Side-chain edits in a nanobody directed at a Burkholderia helix-turn-helix domain protein

The site on this Burkholderia helix-turn-helix domain protein posed a problem of mixed chemistry. Its helices and loops presented many arginines, interspersed with acidic residues and small nonpolar patches, and a binder covering them would have to compensate for the water displaced from each charged group. All structures and outcomes described here were computed, and no affinity was measured.

Target sequence: MDCARGRFKPLLDHVRRNLGARHRVSDMAERACMSPRHFARAFQEETGLTPAKAVEKLRVEAARAALESGASSLQRVANECGFGDAENMRRSFVRLLDVPPSLLRAR

Starting nanobody sequence: EVQLVESGGGVVQPGGSLRLSCAASGFTVSDYPMYWYRQAAGIERELIASINNDGNKFYVDSVKGRFTISRDNSENTMYLQMNSLRAEDTGLYYCASDIYDDGSSDIDPTPYWGQGTLVTVSS

Predicted structure:
């Protein structure tokens, strides 16, 4: 997902800085100065993703970078990136990358 | 309401085969990623296979070549075909799905789990 040039770039930069936080559609819409319904439609039209899938993609990207840089604990990375637990992170990695996070630690 | 119901477990000899079913209600099995987990006694559940909504499949090394995940949209059911079963395959098998709720205010998908079906591989 390349959102660097869209009107949603400031929102996505906020999400990147706050991956561990709970994100809600209503809060994201408020940051974009839109109603939640208008936001969800406009976001998907511009990015090709739902807000939920965009946040998941950003979290997986950050977790991958942390694991490839030598992070030692799957549970800690999962918590810091906002997955809640390592099992939620594992399912997201398999879904988006076709590999489990444990295989990415061997760099 | 979302429900997942596993069936097809039983007692089988080493080298044997079983086919597990996961009947879904409250959603369409092709719309969301679906998973099989296995839990041996005294151990945490482990992911063993998955199928994405686009049909891509994943298997852990210990089951690759022996297990096949599939789904049948007309029956709204996911399957796990288990061949060449071994004693270490004994355990409780769960199906699961991550559901992205269009009406939810939360960004995160909601995981749903079945209650499990027991597979015992013994001579």
């Amino acid at each position: 997902m390349d959102c660097a040039r869209g009107r949603f770039k400031p929102l996505l930069d906020h999400v990147r800085r706050n991956l561990g936080a709970r994100h809600r559609v209503s809060d994201m819409a408020e940051r974009a100065c839109m109603s939640p319904r208008h936001f969800a439609r406009a976001f998907q039209e511009e990015t090709g993703l739902t807000p939920a899938k965009a946040v998941e993609k950003l979290r997986v990207e950050a977790a991958r970078a942390a694991l490839e840089s030598g992070a030692s604990s799957l549970q800690r990375v999962a918590n810091e990136c906002g997955f809640g637990d390592a099992e939620n992170m594992r399912r997201s990695f398999v879904r988006l990358l076709d590999v489990p996070p444990s295989l990415l630690r061997a760099r | 309401e979302v429900q997942l119901v596993e069936s097809g477990g039983g007692v089988v000899q080493p080298g044997g085969s079983l086919r597990l079913s996961c009947a879904a209600s409250g959603f369409t099995v092709s719309d969301y990623p679906m998973y099989w987990y296995r839990q041996a006694a005294g151990i945490e559940r482990e992911l063993i296979a998955s199928i994405n909504n686009d049909g891509n499949k994943f298997y852990v090394d210990s089951v690759k070549g022996r297990f096949t995940i599939s789904r049948d949209n007309s029956e709204n059911t996911m399957y796990l075909q288990m061949n060449s079963l071994r004693a270490e395959d004994t355990g409780l098998y769960y199906c699961a799905s991550d559901i992205y709720d269009d009406g939810s205010s939360d960004i995160d998908p909601t995981p749903y789990w079945g209650q499990g079906t027991l597979v015992t591989v013994s001579s």

Residues were numbered sequentially along each chain, without an antibody numbering scheme. The 123-residue nanobody met the target through its three variable loops, CDR1, CDR2 and CDR3, and part of its framework. Each design was made from, and compared with, the best design so far, called the template.

The F58K design had far lower predicted affinity than the template. Binder Phe58, in CDR2, had rested against target Val94, Asp98 and Pro100, whereas the lysine variant could not be placed reliably. Although lysine could in principle pair with the aspartate, a flexible, charged chain was probably a poor substitute for a ring lying against valine and proline.

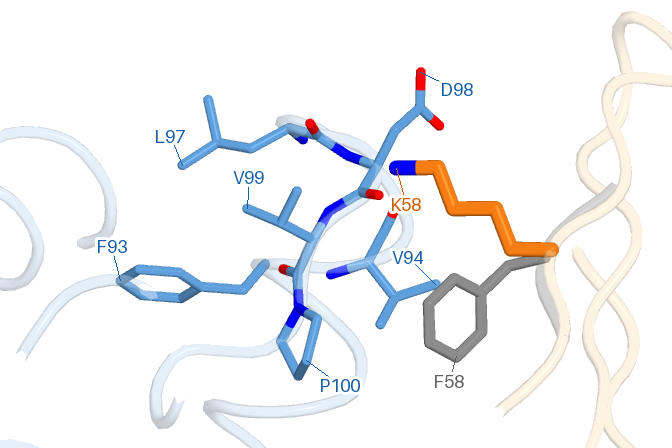
F58K overlaid on the template pose near target Val94, Asp98 and Pro100, with the old side chain gray, the new one orange and target residues blue. Only one of the repeated predictions is pictured each time, with dashes for its possible hydrogen bonds; some don't hold up in repeat predictions, and the text doesn't count them.

Following F58H, the modelled complex was much less stable, and its arrangement was uncertain. Histidine kept a flat ring at this position, but a smaller and more polar one. Together with the lysine result, this suggested that the patch around target Val94 and Pro100 preferred a broad hydrophobic face.

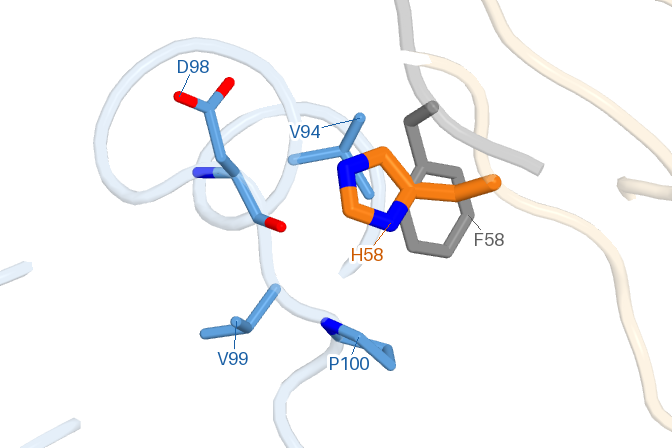
F58H with target Val94, Asp98, Val99 and Pro100.

The paired CDR1 edits P33Y and Y35D were a heavy loss for predicted binding. Binder Pro33 had touched target Arg95, while binder Tyr35 lay against target Arg91 and hydrogen-bonded to Arg95. No dependable complex emerged. Either added bulk at 33 or lost reach at 35 could have been responsible.

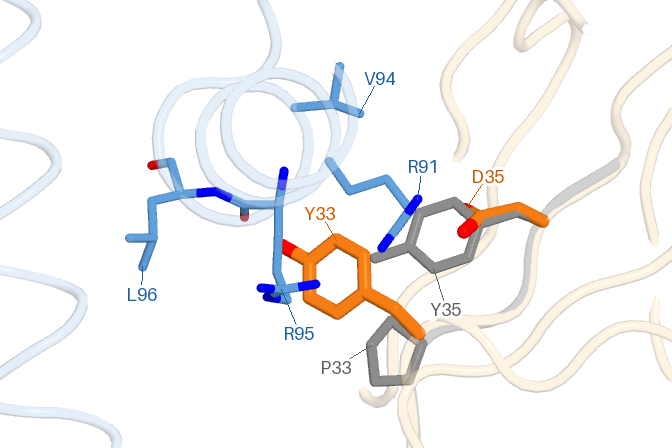
P33Y and Y35D overlaid on the template pose, with target Arg91, Val94 and Arg95.

D98Y severely impaired predicted binding. Binder Asp98, in CDR3, had formed salt bridges with target Arg91 and Arg95, and the tyrosine variant found no clear position on the target. A bulky neutral ring presumably could not replace a compact carboxylate that offset both positive charges.

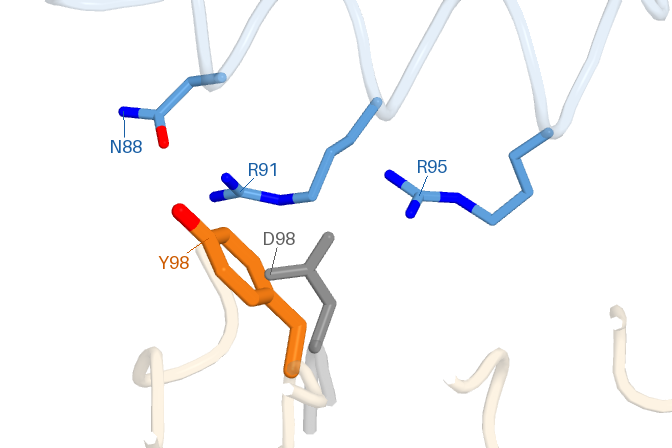
D98Y overlaid on the template pose, with target Asn88, Arg91 and Arg95.

With I107W, computed affinity fell far below that of the template. Binder Ile107, in CDR3, had made a backbone hydrogen bond with target His23 and nestled among target His23, Arg24, Met28, Pro51, Ala52 and Val55. The new contacts were uncertain, but tryptophan was probably too large for this mostly nonpolar pocket.

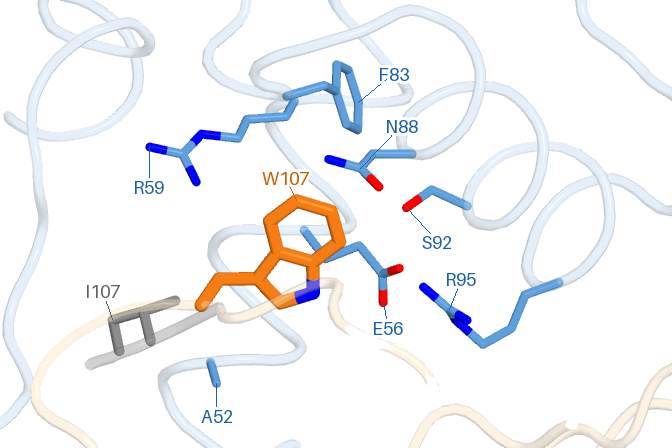
I107W with target Ala52, Glu56, Arg59 and Phe83.

After P33E, the complex was predicted to be much less stable. Binder Pro33 had leaned on target Arg95, and glutamate yielded no trustworthy structure despite its complementary charge. Proline's compact shape, or its restraint of the CDR1 backbone, may have mattered more than a possible salt bridge.

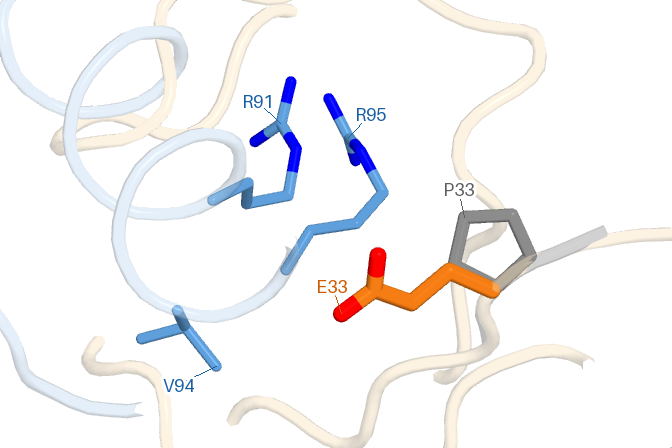
P33E overlaid on the template pose, with target Arg91, Val94 and Arg95.

Y100R was a major setback for modelled binding. Binder Tyr100, in CDR3, had contacted target Ala52 and hydrogen-bonded to target Glu56 and Arg95. The arginine variant could not be positioned with confidence. Repulsion from target Arg95 was a plausible cause, even with a glutamate nearby.

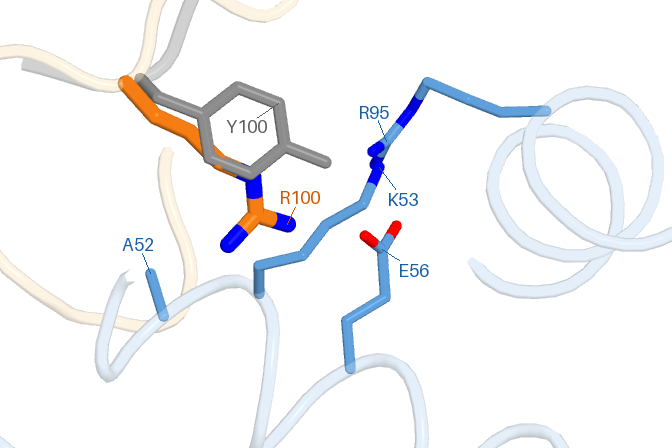
Y100R with target Ala52, Lys53, Glu56 and Arg95.

S104N sharply weakened predicted binding. Binder Ser104, in CDR3, had only grazed target Val25, and the asparagine variant gave no reliable geometry. The contacts did not explain so large an effect.

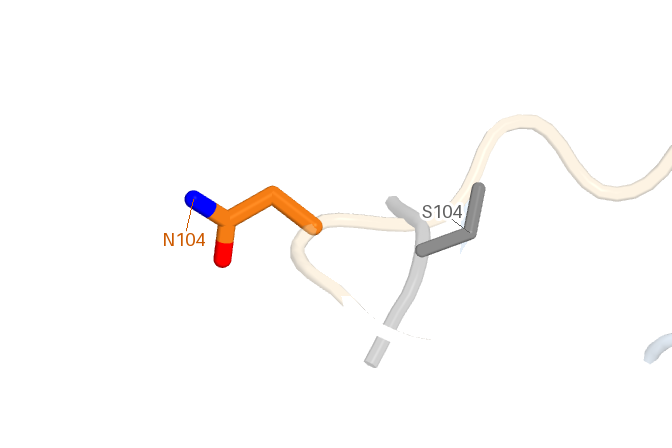
S104N, with no target residue close enough to be drawn.

The design combining P33L and Y100F had lower expected affinity than the template. It replaced the proline beside target Arg95 and removed the tyrosine hydroxyl at a position that had hydrogen-bonded to target Glu56 and Arg95. Its own contacts were unresolved, and the loss could not be assigned to either edit.

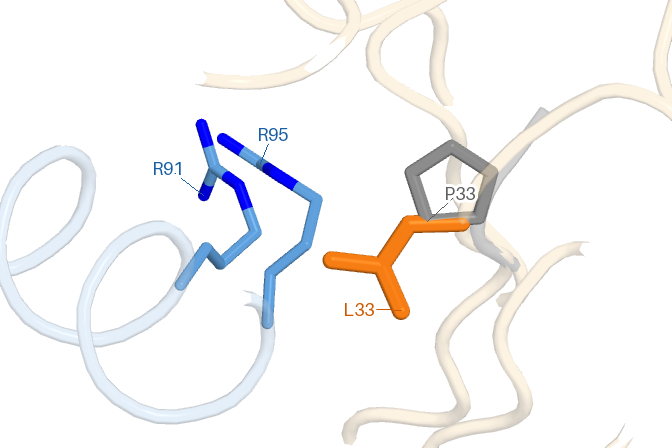
P33L overlaid on the template pose, with target Arg91 and Arg95.

Following Y35W, the computed complex lost much of its stability and had no well-defined arrangement. Binder Tyr35 had combined a ring against target Arg91 with a hydrogen bond to target Arg95. Tryptophan is wider and lacks the hydroxyl, so aromatic character alone appeared insufficient here.

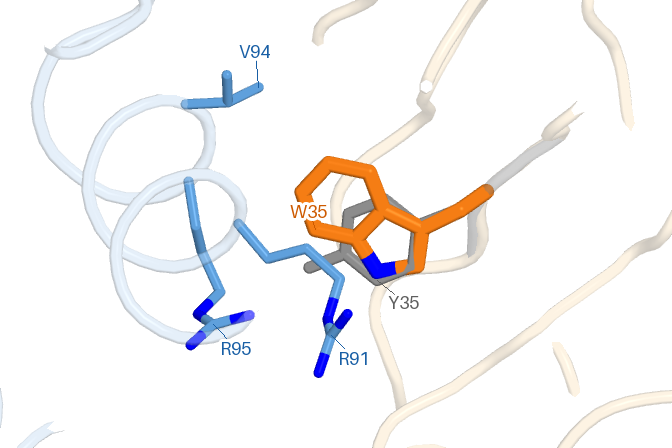
Y35W overlaid on the template pose, with target Arg91, Val94 and Arg95.

Y100H counted as a large loss for predicted binding. No credible placement was obtained to compare with the tyrosine's contacts to target Ala52, Glu56 and Arg95. Histidine's polar ring may have been poorly matched to these neighbours, but the result did not establish that tyrosine's hydrogen bonds were required.

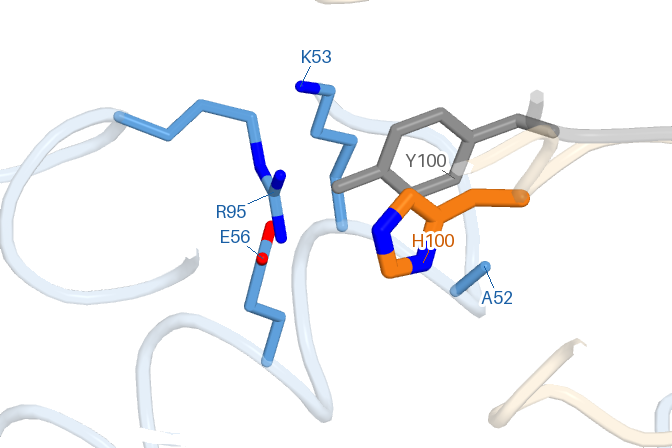
Y100H with target Ala52, Lys53, Glu56 and Arg95.

Together, N52Y and D106H greatly impaired modelled binding. Binder Asn52, in CDR2, had only brushed target Arg95, whereas binder Asp106, in CDR3, had formed salt bridges with target Arg22 and Arg24. The variant's interface was indeterminate. Losing the acid was a likely cost, although crowding by the new tyrosine could not be excluded.

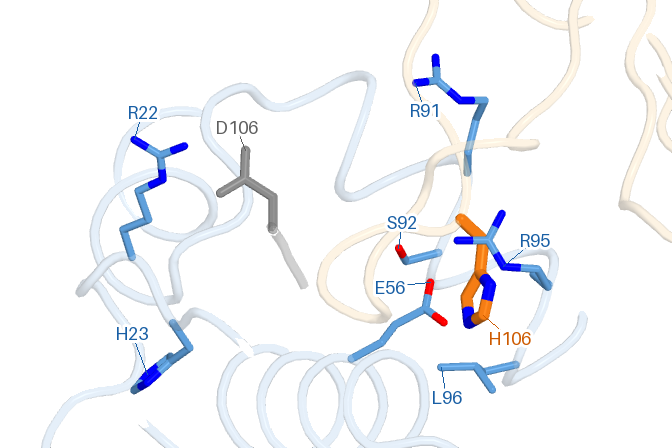
D106H overlaid on the template pose, with target residues including Arg22, His23 and Arg95.

The N56R design had higher predicted affinity than the template. Binder Asn56, in CDR2, had made no consistent contact with the target. Arginine formed a salt bridge with target Asp98 and a hydrogen bond to the backbone of target Arg95. Its length and charge apparently let it reach partners unavailable to asparagine, even on an arginine-rich surface. This design became the template.

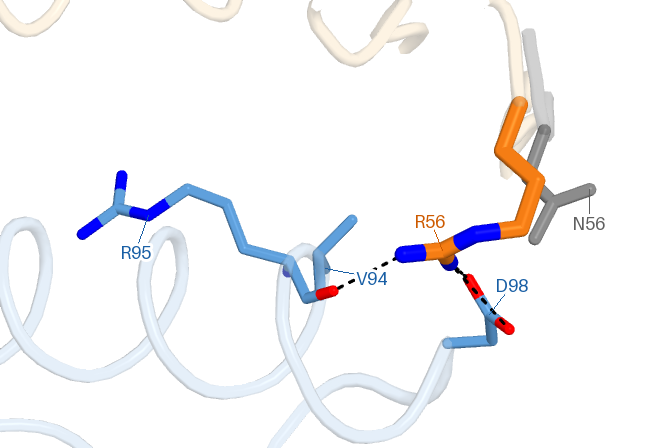
N56R with target Val94, Arg95 and Asp98.

Following Y100F and S105D, both in CDR3, the modelled complex was more stable. Binder Tyr100 had lain against target Ala52 and Lys53 and hydrogen-bonded to target Glu56 and Arg95, whereas phenylalanine simply rested on Arg95. Binder Asn52 lost its contact with that same arginine.

At the other edited position, binder Ser105 had hydrogen-bonded to target Arg24. Aspartate lay against that arginine and formed a salt bridge with it. It also made a main-chain hydrogen bond with target Val25, and further hydrogen bonds to the backbone of target Val25 and Ser26 and to the Ser26 side chain. Carboxylates suit the exposed amide groups at the start of a helix, which may explain the gain, but neither edit was tested alone. Both were carried forward.

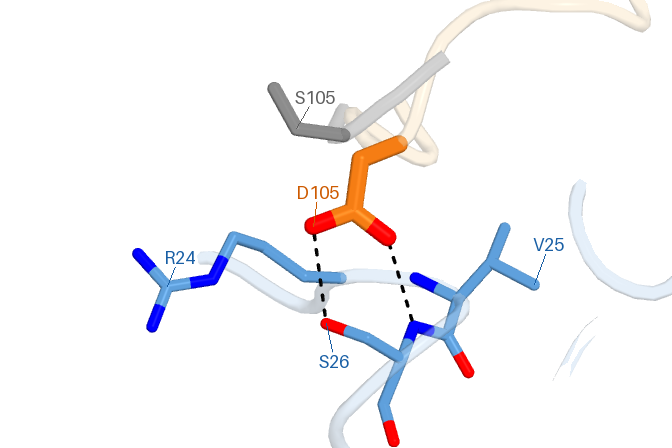
S105D with target Arg24, Val25 and Ser26.

The combination of P33E and R56E was a severe loss for predicted binding, and no reliable complex was found. It removed the proline against target Arg95 and put a negative charge where binder Arg56 had paired with target Asp98. Repulsion was plausible, but P33E alone had already been very damaging, so the effect of the charge reversal remained unknown.

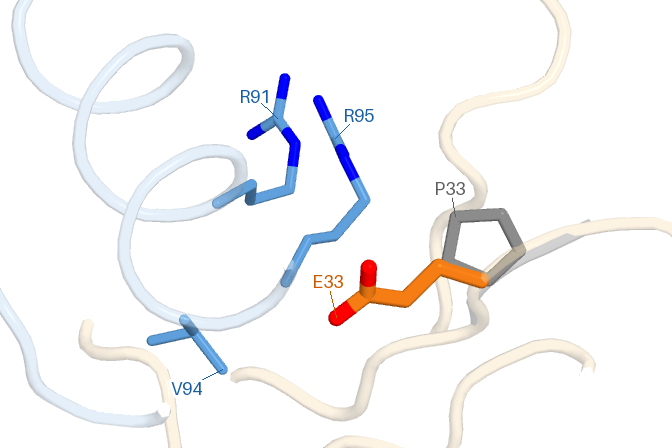
P33E overlaid on the template pose, with target Arg91, Val94 and Arg95.

F100S improved predicted binding. Binder Phe100 had rested on target Arg95, while serine made no persistent contact. Elsewhere, binder Asp101 now touched and hydrogen-bonded to target Thr50, and binder Ile107 gained contact with target Arg24. A small neutral residue may have let CDR3 settle more favorably, which the bulkier arginine and histidine presumably had not done in the earlier template. The edit was retained.

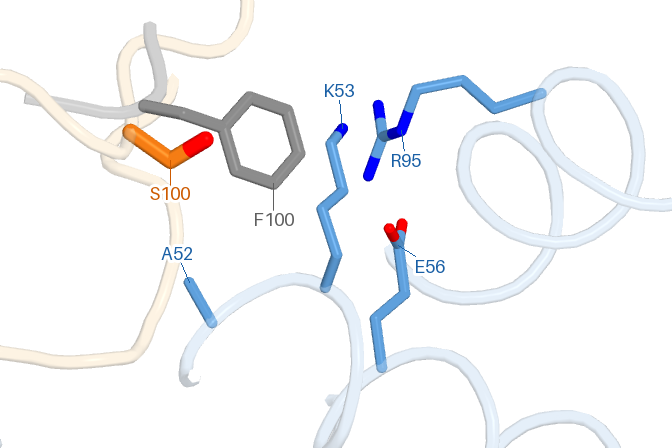
F100S with target Ala52, Lys53, Glu56 and Arg95.

With Y35D and R56Q, expected affinity was far lower than the template's, and the binding geometry was uncertain. The design gave up the tyrosine that engaged target Arg91 and Arg95, along with the charge that paired with target Asp98. Both designs containing Y35D thus fared badly, although neither isolated it.

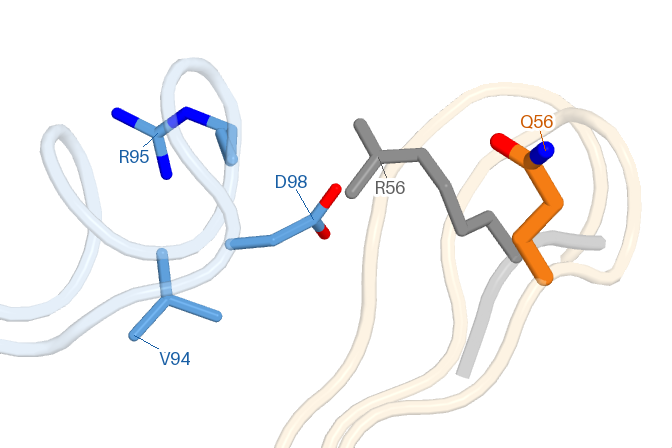
R56Q overlaid on the template pose, with target Val94, Arg95 and Asp98.

After F58W, the complex was predicted to be about as stable as before. Tryptophan covered target Val94, Asp98 and Pro100, as phenylalanine had, while binder Asp98 lost some packing against target Arg95. The patch seemed to accept either large hydrophobic ring without rewarding extra size. The template kept its phenylalanine.

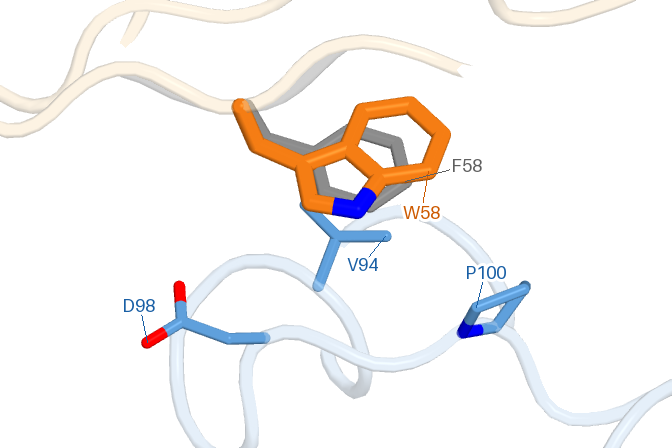
F58W with target Val94, Asp98 and Pro100.

The best design overall was the one produced by F100S, which differed from the start by N56R, Y100S and S105D. It ranked far above the starting nanobody in predicted binding, and its interface was modelled with confidence.

Final nanobody sequence: EVQLVESGGGVVQPGGSLRLSCAASGFTVSDYPMYWYRQAAGIERELIASINNDGRKFYVDSVKGRFTISRDNSENTMYLQMNSLRAEDTGLYYCASDISDDGSDDIDPTPYWGQGTLVTVSS

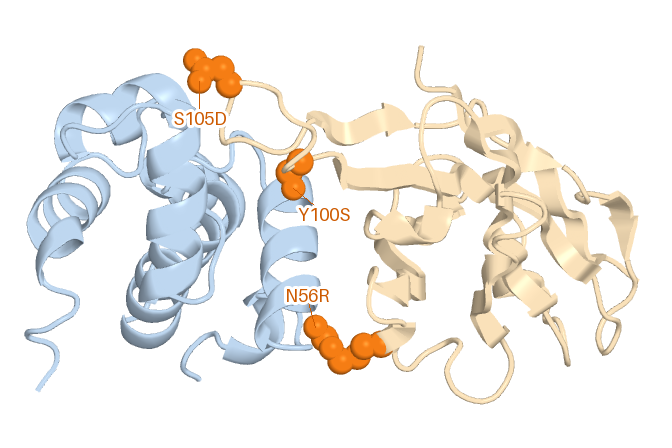
The whole final complex, with the target pale blue, the binder pale orange and the side chains that differ from the start as orange spheres.

Overall, the predictions favored a binder with precisely placed acids in CDR3. Binder Asp98 paired with target Arg91 and Arg95, binder Asp106 with target Arg22, and binder Asp108, which was never varied, with target Arg59. Binder Asp105 hydrogen-bonded to target Val25 and Ser26, and binder Asp101 to target Thr50. Among these acids, the models preferred a branched aliphatic residue, isoleucine, at 107 and a small neutral one, serine, at 100.

Outside CDR3, they favored proline at binder position 33, tyrosine at 35, an arginine at 56 that reached target Asp98, and phenylalanine or tryptophan at 58 over target Val94 and Pro100. The binder's unedited framework also contributed, with Tyr37 against target Glu87 and Arg91, and Leu47 against target Arg90. The predictions argued against tryptophan at binder positions 35 and 107, lysine or histidine at 58, arginine or histidine at 100, asparagine at 104, and removal of the salt-bridging aspartates. They gave no support to adding negative charge indiscriminately: despite the nearby target arginines, every design with an acid at 33 or 35 ranked far below its template.